# Designing a minibinder against a DUF1878 family protein

A surface that mixes oily and charged groups poses a chemical problem: a binder must shield the nonpolar side chains from water without stranding the charges. The mostly helical site on this target, a DUF1878 family protein, was such a surface, with arginine and glutamate set among leucines and aromatic rings.

Target sequence: MVNTLESLTEPLIRIRLELLYTELLECHPEYNQLSAETDQYFKTLRDALPDQLQHTVFLYEDAQFSLQSILERSIYIQGFKDALQLFSELQNSSI

Starting minibinder, 67 residues: MSNEELVEELNKLADEIIKKIMKKDKNISVYEVLSLSGQLAGLIFAAKDNKELLEKMIKFFKDFLKQ

Folding the sequences together gives this model.
């Protein structure tokens, strides 16, 4: 059941994430500024680290991206599940 | 319209609702938007086999967008 729900929602989640980030880029200039500043701060820190740590930094950045993707999808799916639960409860109340 | 066509229309209206909320609330968090987007998708999915309910939801979503 859970794997079926993930398969059912995955195409819609992709579209919804694209909508979200497009709207942020177009209509939220503070987000754009903070995103650019964060990227620059990270680059400065990365460039100051010794060569022996560069692979570890890469793994850290890759892991952070993966964690963010998992969290985004989990939040969306949880909202979806909450709506199904609420709908079921309202139908059972017979109001 | 078929139930599938009504569901497709509702998902388009849900996208417009999300855009309206994000434009109106410049401080809304990404997580709140994602949760709301999931909730709207879940409501539409729950109603997918009930044409009368789908038609009522279309009216409700359109009325929200007029405000």
């Amino acid at each position: 059941m859970v794997n079926t729900l993930e398969s059912l929602t995955e195409p819609l989640i992709r579209i919804r994430l694209e909508l979200l980030y497009t709207e942020l880029l177009e209509c939220h200039p503070e987000y754009n500024q903070l995103s650019a500043e964060t990227d620059q701060y990270f680059k400065t820190l990365r460039d100051a680290l010794p060569d022996q740590l560069q692979h570890t930094v890469f793994l850290y950045e890759d892991a952070q991206f993966s964690l963010q993707s998992i969290l985004e999808r989990s939040i969306y799916i949880q909202g979806f599940k909450d709506a199904l639960q609420l709908f079921s409860e309202l139908q059972n109340s017979s109001i | 319209m078929s139930n599938e066509e009504l569901v497709e229309e509702l998902n388009k209206l849900a996208d417009e609702i999300i855009k309206k909320i994000m434009k109106k609330d410049k401080n809304i968090s990404v997580y709140e938007v994602l949760s709301l987007s999931g909730q709207l998708a879940g409501l539409i999915f729950a109603a997918k086999d009930n044409k009368e309910l789908l038609e009522k939801m279309i009216k409700f979503f359109k009325d929200f967008l007029k405000q």

All structures and outcomes here were computed by structure prediction, and no binding was measured.

In the starting design, the binder's first helix lay against target residues from R16 to H28. Its second helix ran past the target's L20 and along the stretch from L71 to F87, and its third touched the target's F87. Each variant was built on the best design so far, called the template, and compared with it. Substitutions always refer to the binder.

## Variant 1: positions 23 and 30

Changing K to R at position 23 and V to F at position 30 put the design plainly ahead in the prediction. In the first helix, K23 had rested against the target's E23 and C27, whereas R23 formed a salt bridge with E23 and still touched C27. In the second helix, V30 had reached only the target's L20, while the larger ring of F30 also covered Y21 and L24. Better charge pairing and wider nonpolar burial were both plausible causes. The pair entered the template together.

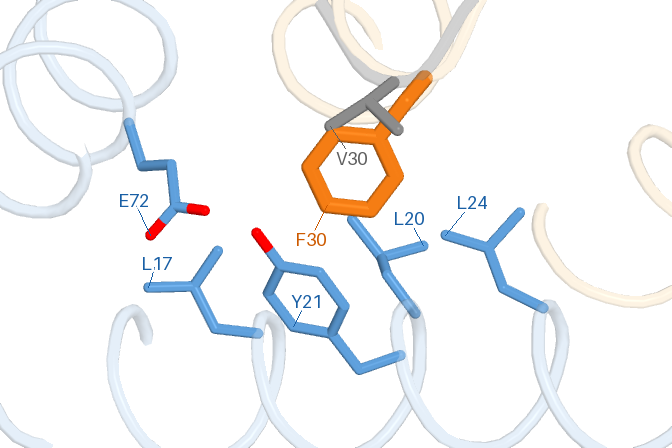
V to F at position 30 beside target L20, Y21 and L24, with the old side chain gray, the new one orange and the target's residues blue. These views use one predicted model apiece and draw its polar contacts as dashes; a bond that most other predictions lack is treated as absent in the text.

## Variant 2: positions 34 and 45

With L to I at position 34 and F to Y at position 45, the prediction came out about level. Both positions lay in the second helix. I34 touched the same target residues as its isomer leucine: L17, L20, E72, I75 and Y76. Y45 stayed on the target's F80 but lost L8. These conservative changes seemed to offer nothing new, and neither was kept.

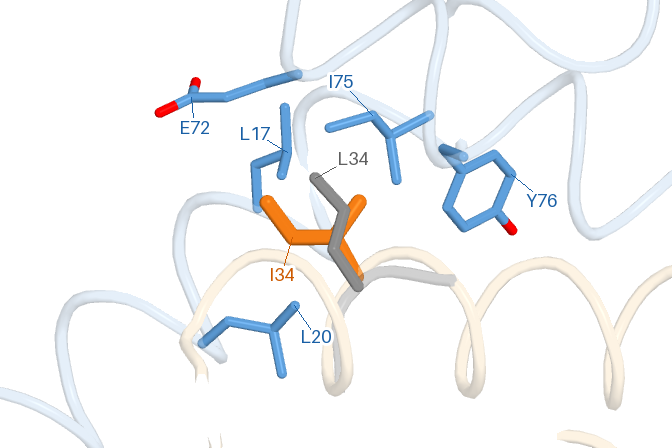
L to I at position 34, with target L17, L20, E72, I75 and Y76.

## Variant 3: positions 15 and 42

The variant carrying D to Y at position 15 and G to V at position 42 came out far behind in the prediction. The model could not place it reliably. In the template, D15 of the first helix formed a salt bridge with the target's R16, which neutral tyrosine could not reproduce. G42 in the second helix just grazed the target's F80, A83 and L84, where valine may have lacked room. Either change could have been responsible.

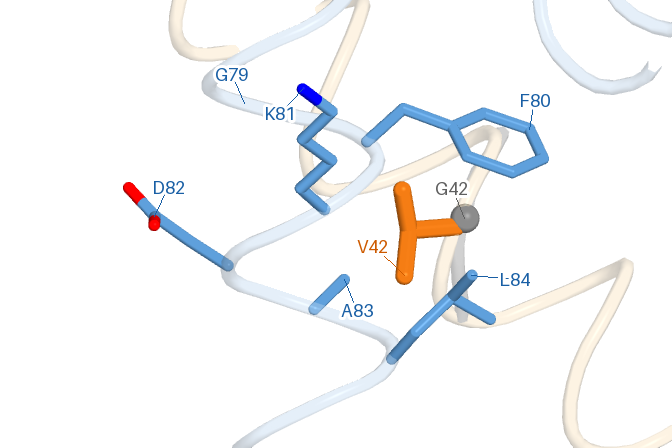
G to V at position 42, overlaid on the template's pose near target F80, A83 and L84.

## Variant 4: positions 30 and 47

Substituting F to W at position 30 and A to G at position 47 left the design far behind in the prediction. W30 kept the target's L20, Y21 and L24 and added a hydrogen bond to E72, while G47 lost alanine's faint contact with the target's F87. However, the binder shifted, and its N11 stopped hydrogen bonding to the target's R16. The bulkier ring may have displaced it, or glycine may have loosened the second helix.

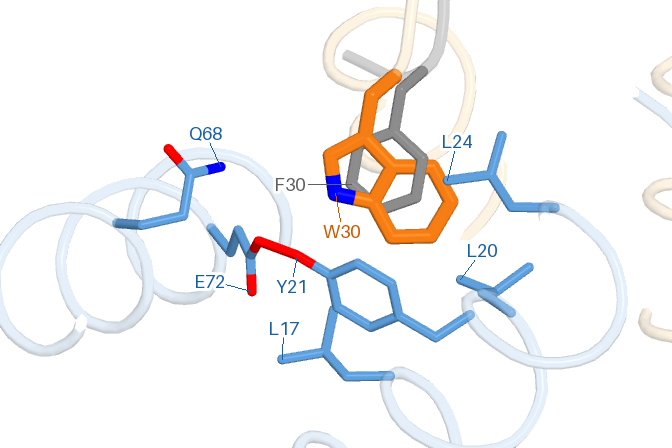
F to W at position 30, with target L20, Y21, L24 and E72.

## Variant 5: positions 30 and 34

F to M at position 30, together with L to V at position 34, came out plainly behind in the prediction. M30 retained the target's L20 and Y21 but no longer reached L24. The shorter V34 kept the target's L17, I75 and Y76 while losing L20 and E72. Both side chains remained nonpolar, so thinner coverage of the patch was the likely cost.

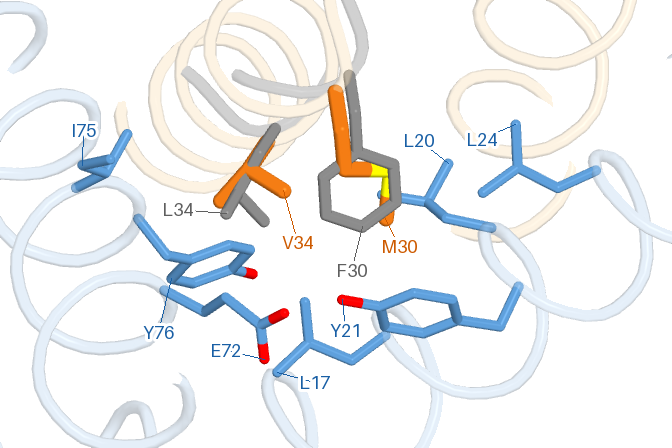
F to M at position 30 and L to V at position 34, among target L17, L20, Y21, L24 and I75.

## Variant 6: positions 23 and 39

The prediction put R to K at position 23 with Q to A at position 39 plainly behind the template. The restored lysine touched the target's C27 but made no salt bridge with E23. A39 sat against the target's G79 as glutamine had, though the neighbouring binder residue G38 lost its backbone hydrogen bond to the target's F80. The result fitted a useful role for arginine without isolating it.

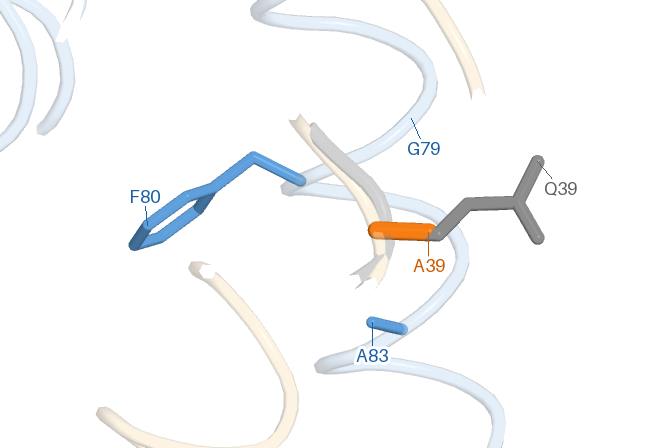
Q to A at position 39, with target G79, F80 and A83.

## Variant 7: positions 15 and 45

Combining D to V at position 15 with F to L at position 45 sent the design far behind in the prediction. No trustworthy complex emerged. Valine could not replace aspartate's charge pairing with the target's R16, and leucine lacked the flat ring that F45 had laid against the target's L8 and F80. The damage could have come from either end of the interface.

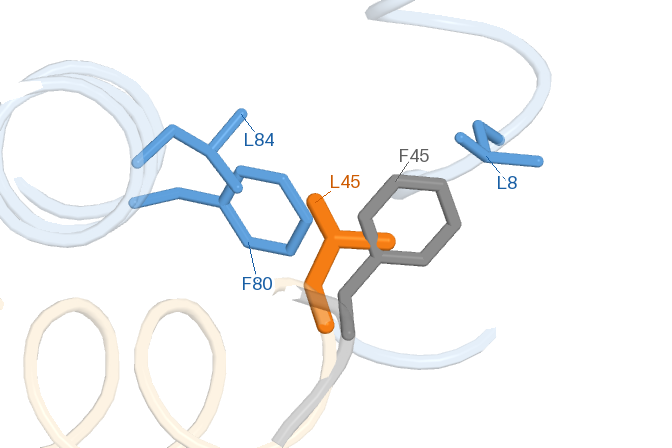
F to L at position 45, superimposed on the template's pose beside target L8, F80 and L84.

## Variant 8: positions 19 and 45

K to E at position 19 and F to I at position 45 came out far behind in the prediction, with the binder's placement uncertain. K19 in the first helix had lain against the target's L19 and E23, so glutamate would have brought like charges together. Isoleucine also removed the ring that had met the target's L8 and F80. Repulsion and poorer packing were both possible explanations.

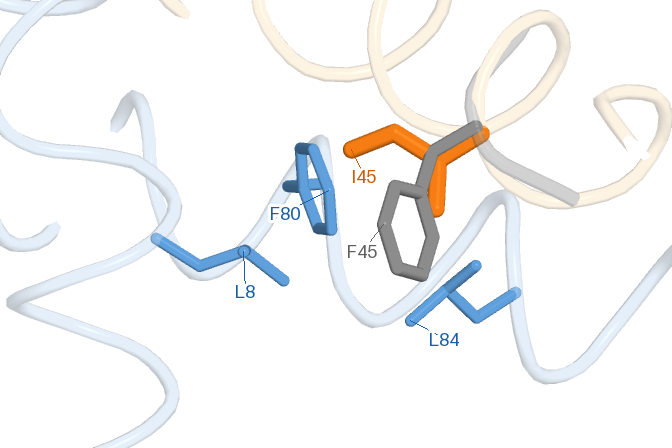
F to I at position 45, laid onto the template's pose near target L8, F80 and L84.

## Variant 9: positions 31 and 53

After Y to H at position 31 and L to A at position 53, the design finished far behind in the prediction. The model found no dependable way to dock it. The binder's Y31 had hydrogen bonded to the target's Q68 and covered L71 and I75, a span that the shorter, more polar histidine probably could not match. In the third helix, alanine removed most of the side chain that had touched the target's F87.

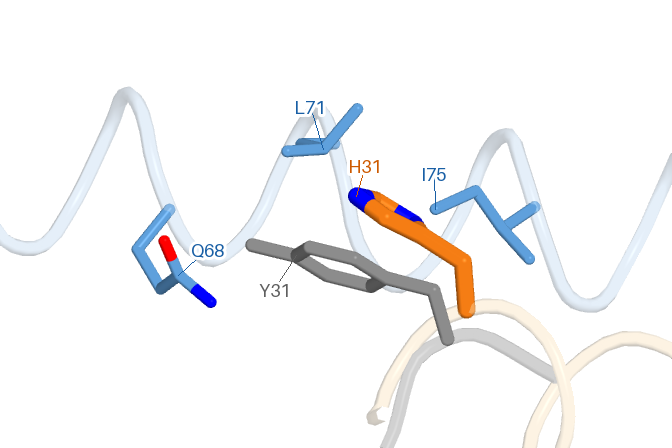
Y to H at position 31, overlaid on the template's pose with target Q68, L71 and I75.

## Variant 10: position 37

On its own, S to D at position 37 came out plainly ahead in the prediction. Serine, midway along the second helix, had merely touched the target's Y76. Aspartate kept that contact, hydrogen bonded to Y76, reached the target's L20 and formed a salt bridge with R16. A carboxylate apparently suited this spot because both a positive charge and a hydrogen bond donor were within reach.

The gain came even though the binder's N11 lost its hydrogen bonds to the target's R16, and D15 lost contact with the target's L19. D37 joined the template.

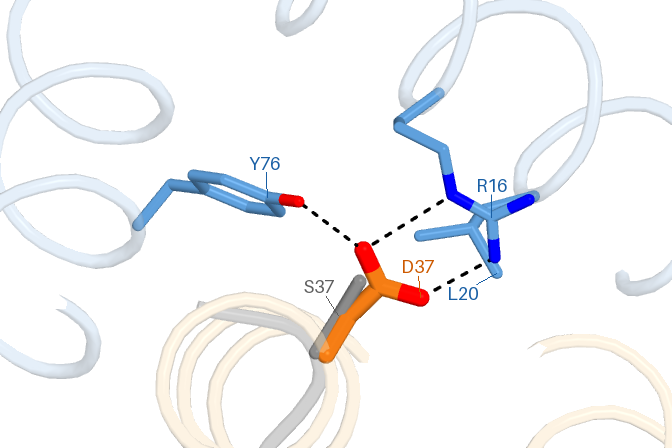
S to D at position 37, with target R16, L20 and Y76.

## Variant 11: positions 26 and 41

K to Y at position 26 with A to Y at position 41 moved the design plainly ahead in the prediction. In the loop after the first helix, Y26 gave up lysine's contact with the target's H28 and found no lasting partner. In the second helix, A41 had touched the target's F80, whereas Y41 reached L12 and R16 and hydrogen bonded to the arginine. The binder's F45 also gained the target's L84, while R23 left the target's C27.

Y41, offering both a ring and a polar tip, looked the likelier contributor, but it was not tested alone. Both tyrosines were carried forward.

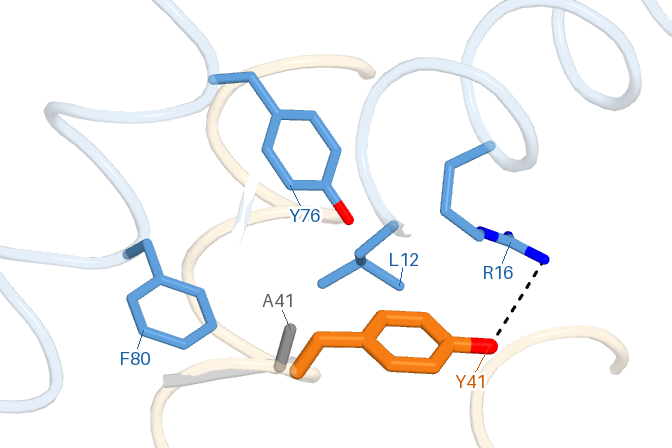
A to Y at position 41, with target L12, R16, Y76 and F80.

## Variant 12: positions 15 and 42

The pairing of D to S at position 15 and G to I at position 42 fell far behind in the prediction. Its position on the target was unresolved. Serine removed a salt bridge to the target's R16, and isoleucine added branched bulk where glycine had skimmed the target's F80, A83 and L84. As in variant 3, lost charge could not be separated from possible crowding.

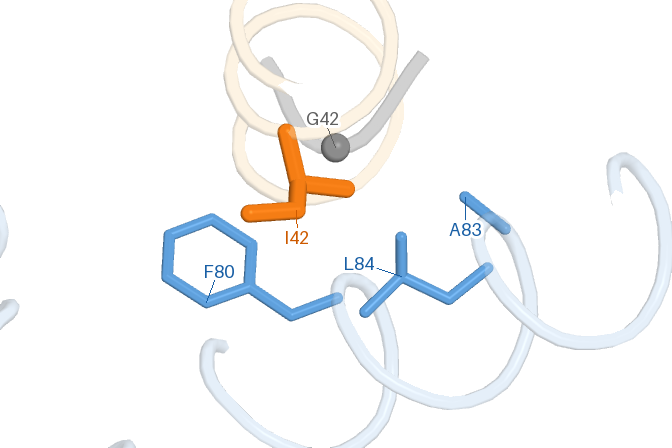
G to I at position 42, with target F80, A83 and L84.

## Variant 13: positions 30 and 34

With F to R at position 30 and L to I at position 34, the design came out far behind in the prediction. R30 formed a salt bridge with the target's E72 and a hydrogen bond to the target's Y31, but of the old nonpolar partners it kept only L24. I34 retained the target's L17 and E72 and added I75 and Y76, while the binder's F45 lost the target's L8.

Since I34 had been tolerated in variant 2, arginine was the stronger suspect. Its polar bonds apparently did not repay uncovering the target's L20 and Y21.

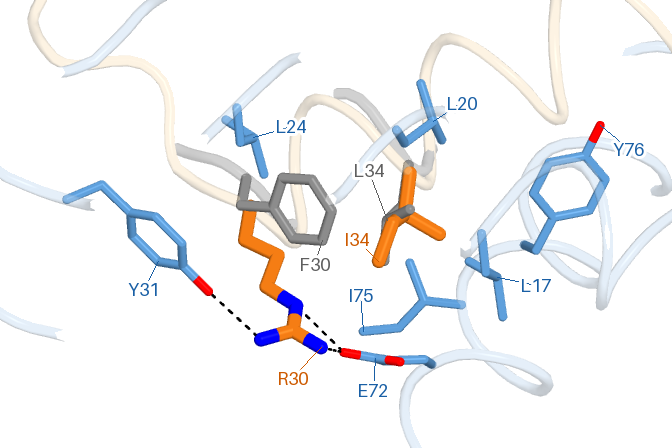
F to R at position 30 and L to I at position 34, with target L20, L24, Y31, E72 and I75.

## Variant 14: position 45

F to Y at position 45, made alone, came out roughly even with the template in the prediction. Tyrosine kept the target's L8 and F80 but lost L84, and the binder's R23 regained the target's C27. The shared ring seemed sufficient, with no evident benefit from the hydroxyl. The template kept phenylalanine.

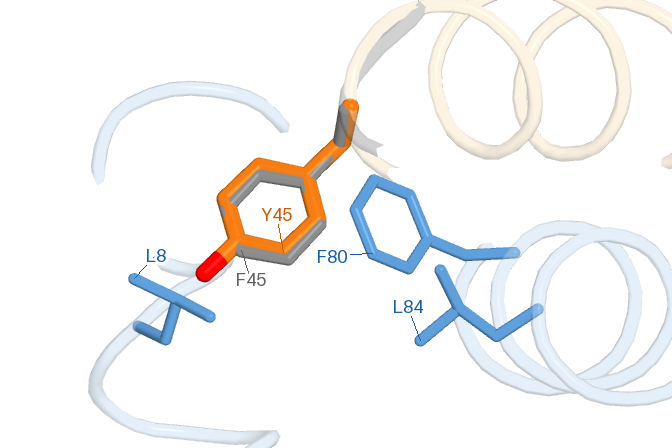
F to Y at position 45, with target L8, F80 and L84.

## Variant 15: positions 38 and 53

G to H at position 38 and L to Q at position 53 ended far behind in the prediction, without a convincing bound arrangement. G38 had passed close to the target's Y76, G79 and F80, perhaps leaving no space for a ring. Glutamine put a polar amide where leucine had met the target's F87. Position 53 had again changed alongside another position, so its own importance stayed uncertain.

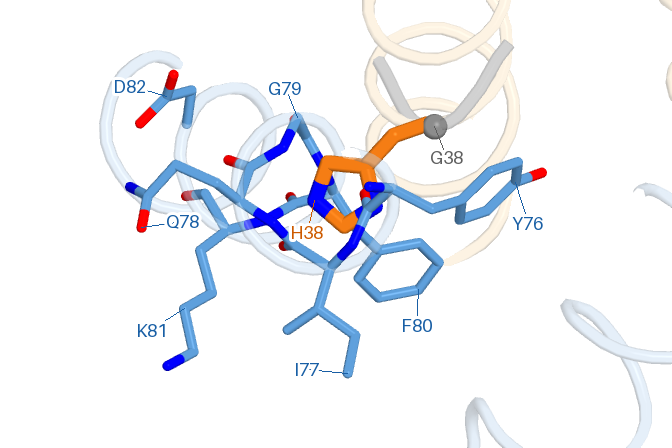
G to H at position 38, superimposed on the template's pose near target Y76, G79 and F80.

## Variant 16: positions 37 and 41

The prediction placed D to I at position 37 with Y to W at position 41 far behind. No reliable docking was obtained. Isoleucine could supply neither the salt bridge to the target's R16 nor the hydrogen bond to Y76. Tryptophan replaced the tyrosine that had met the target's L12 and R16 with a wider ring lacking the hydroxyl. Together they probably dismantled the polar network around that arginine.

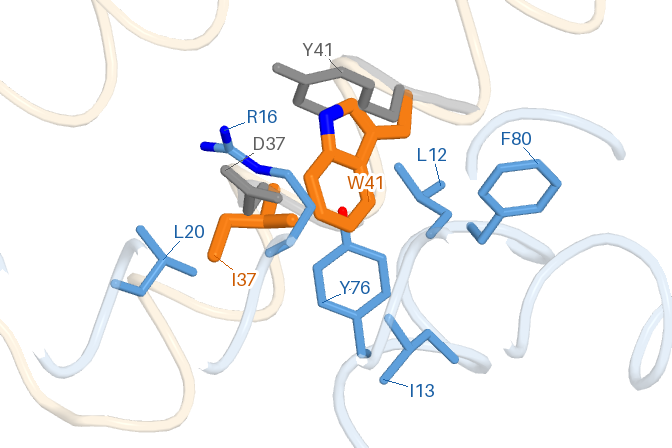
D to I at position 37 and Y to W at position 41, laid onto the template's pose with target L12, R16, L20 and Y76.

## What the target asked of a binder

The best design was variant 11, which carried R23, Y26, F30, D37 and Y41. It came out far ahead of the starting design in the prediction, and its interface was modelled with confidence.

Final sequence: MSNEELVEELNKLADEIIKKIMRKDYNISFYEVLSLDGQLYGLIFAAKDNKELLEKMIKFFKDFLKQ

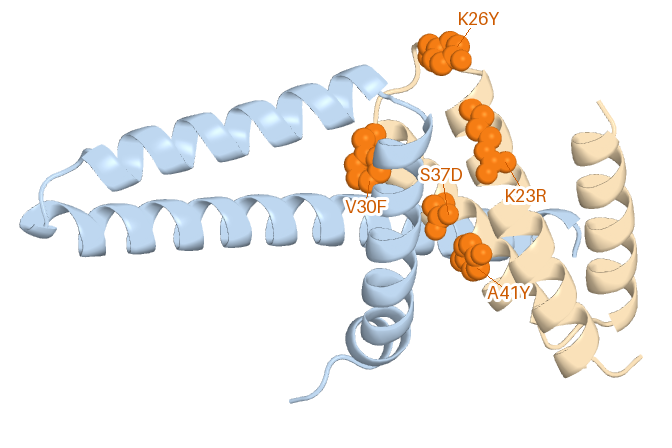
The final complex, with the target pale blue, the binder pale orange and the side chains that differ from the start as orange spheres.

The predictions favored a binder that surrounded the target's R16 with aspartates at positions 15 and 37 and a tyrosine at 41. D37, which also bonded to the target's Y76, was the only gain traced to a single substitution. Near the target's E23, they favored positive side chains, with lysine at 19 and arginine at 23.

The binder's second helix carried most of the nonpolar contact. The favored designs had phenylalanine at 30 over the target's L20, Y21 and L24, tyrosine at 31 against Q68, L71 and I75, and leucine or isoleucine at 34 near L17. Phenylalanine or tyrosine served at 45 against the target's L8 and F80, and the third helix's leucine at 53 met the target's F87.

The predictions argued against enlarging the glycines at 38 and 42, removing the acids facing the target's R16, reversing the charge at 19, or giving up the nonpolar side chains at 30 and 53 or the ring at 45. These cautions came from paired substitutions, so each remained an inference. At position 30, variants that gained polar bonds still fell behind, and the predictions favored a ring that fitted the nonpolar patch.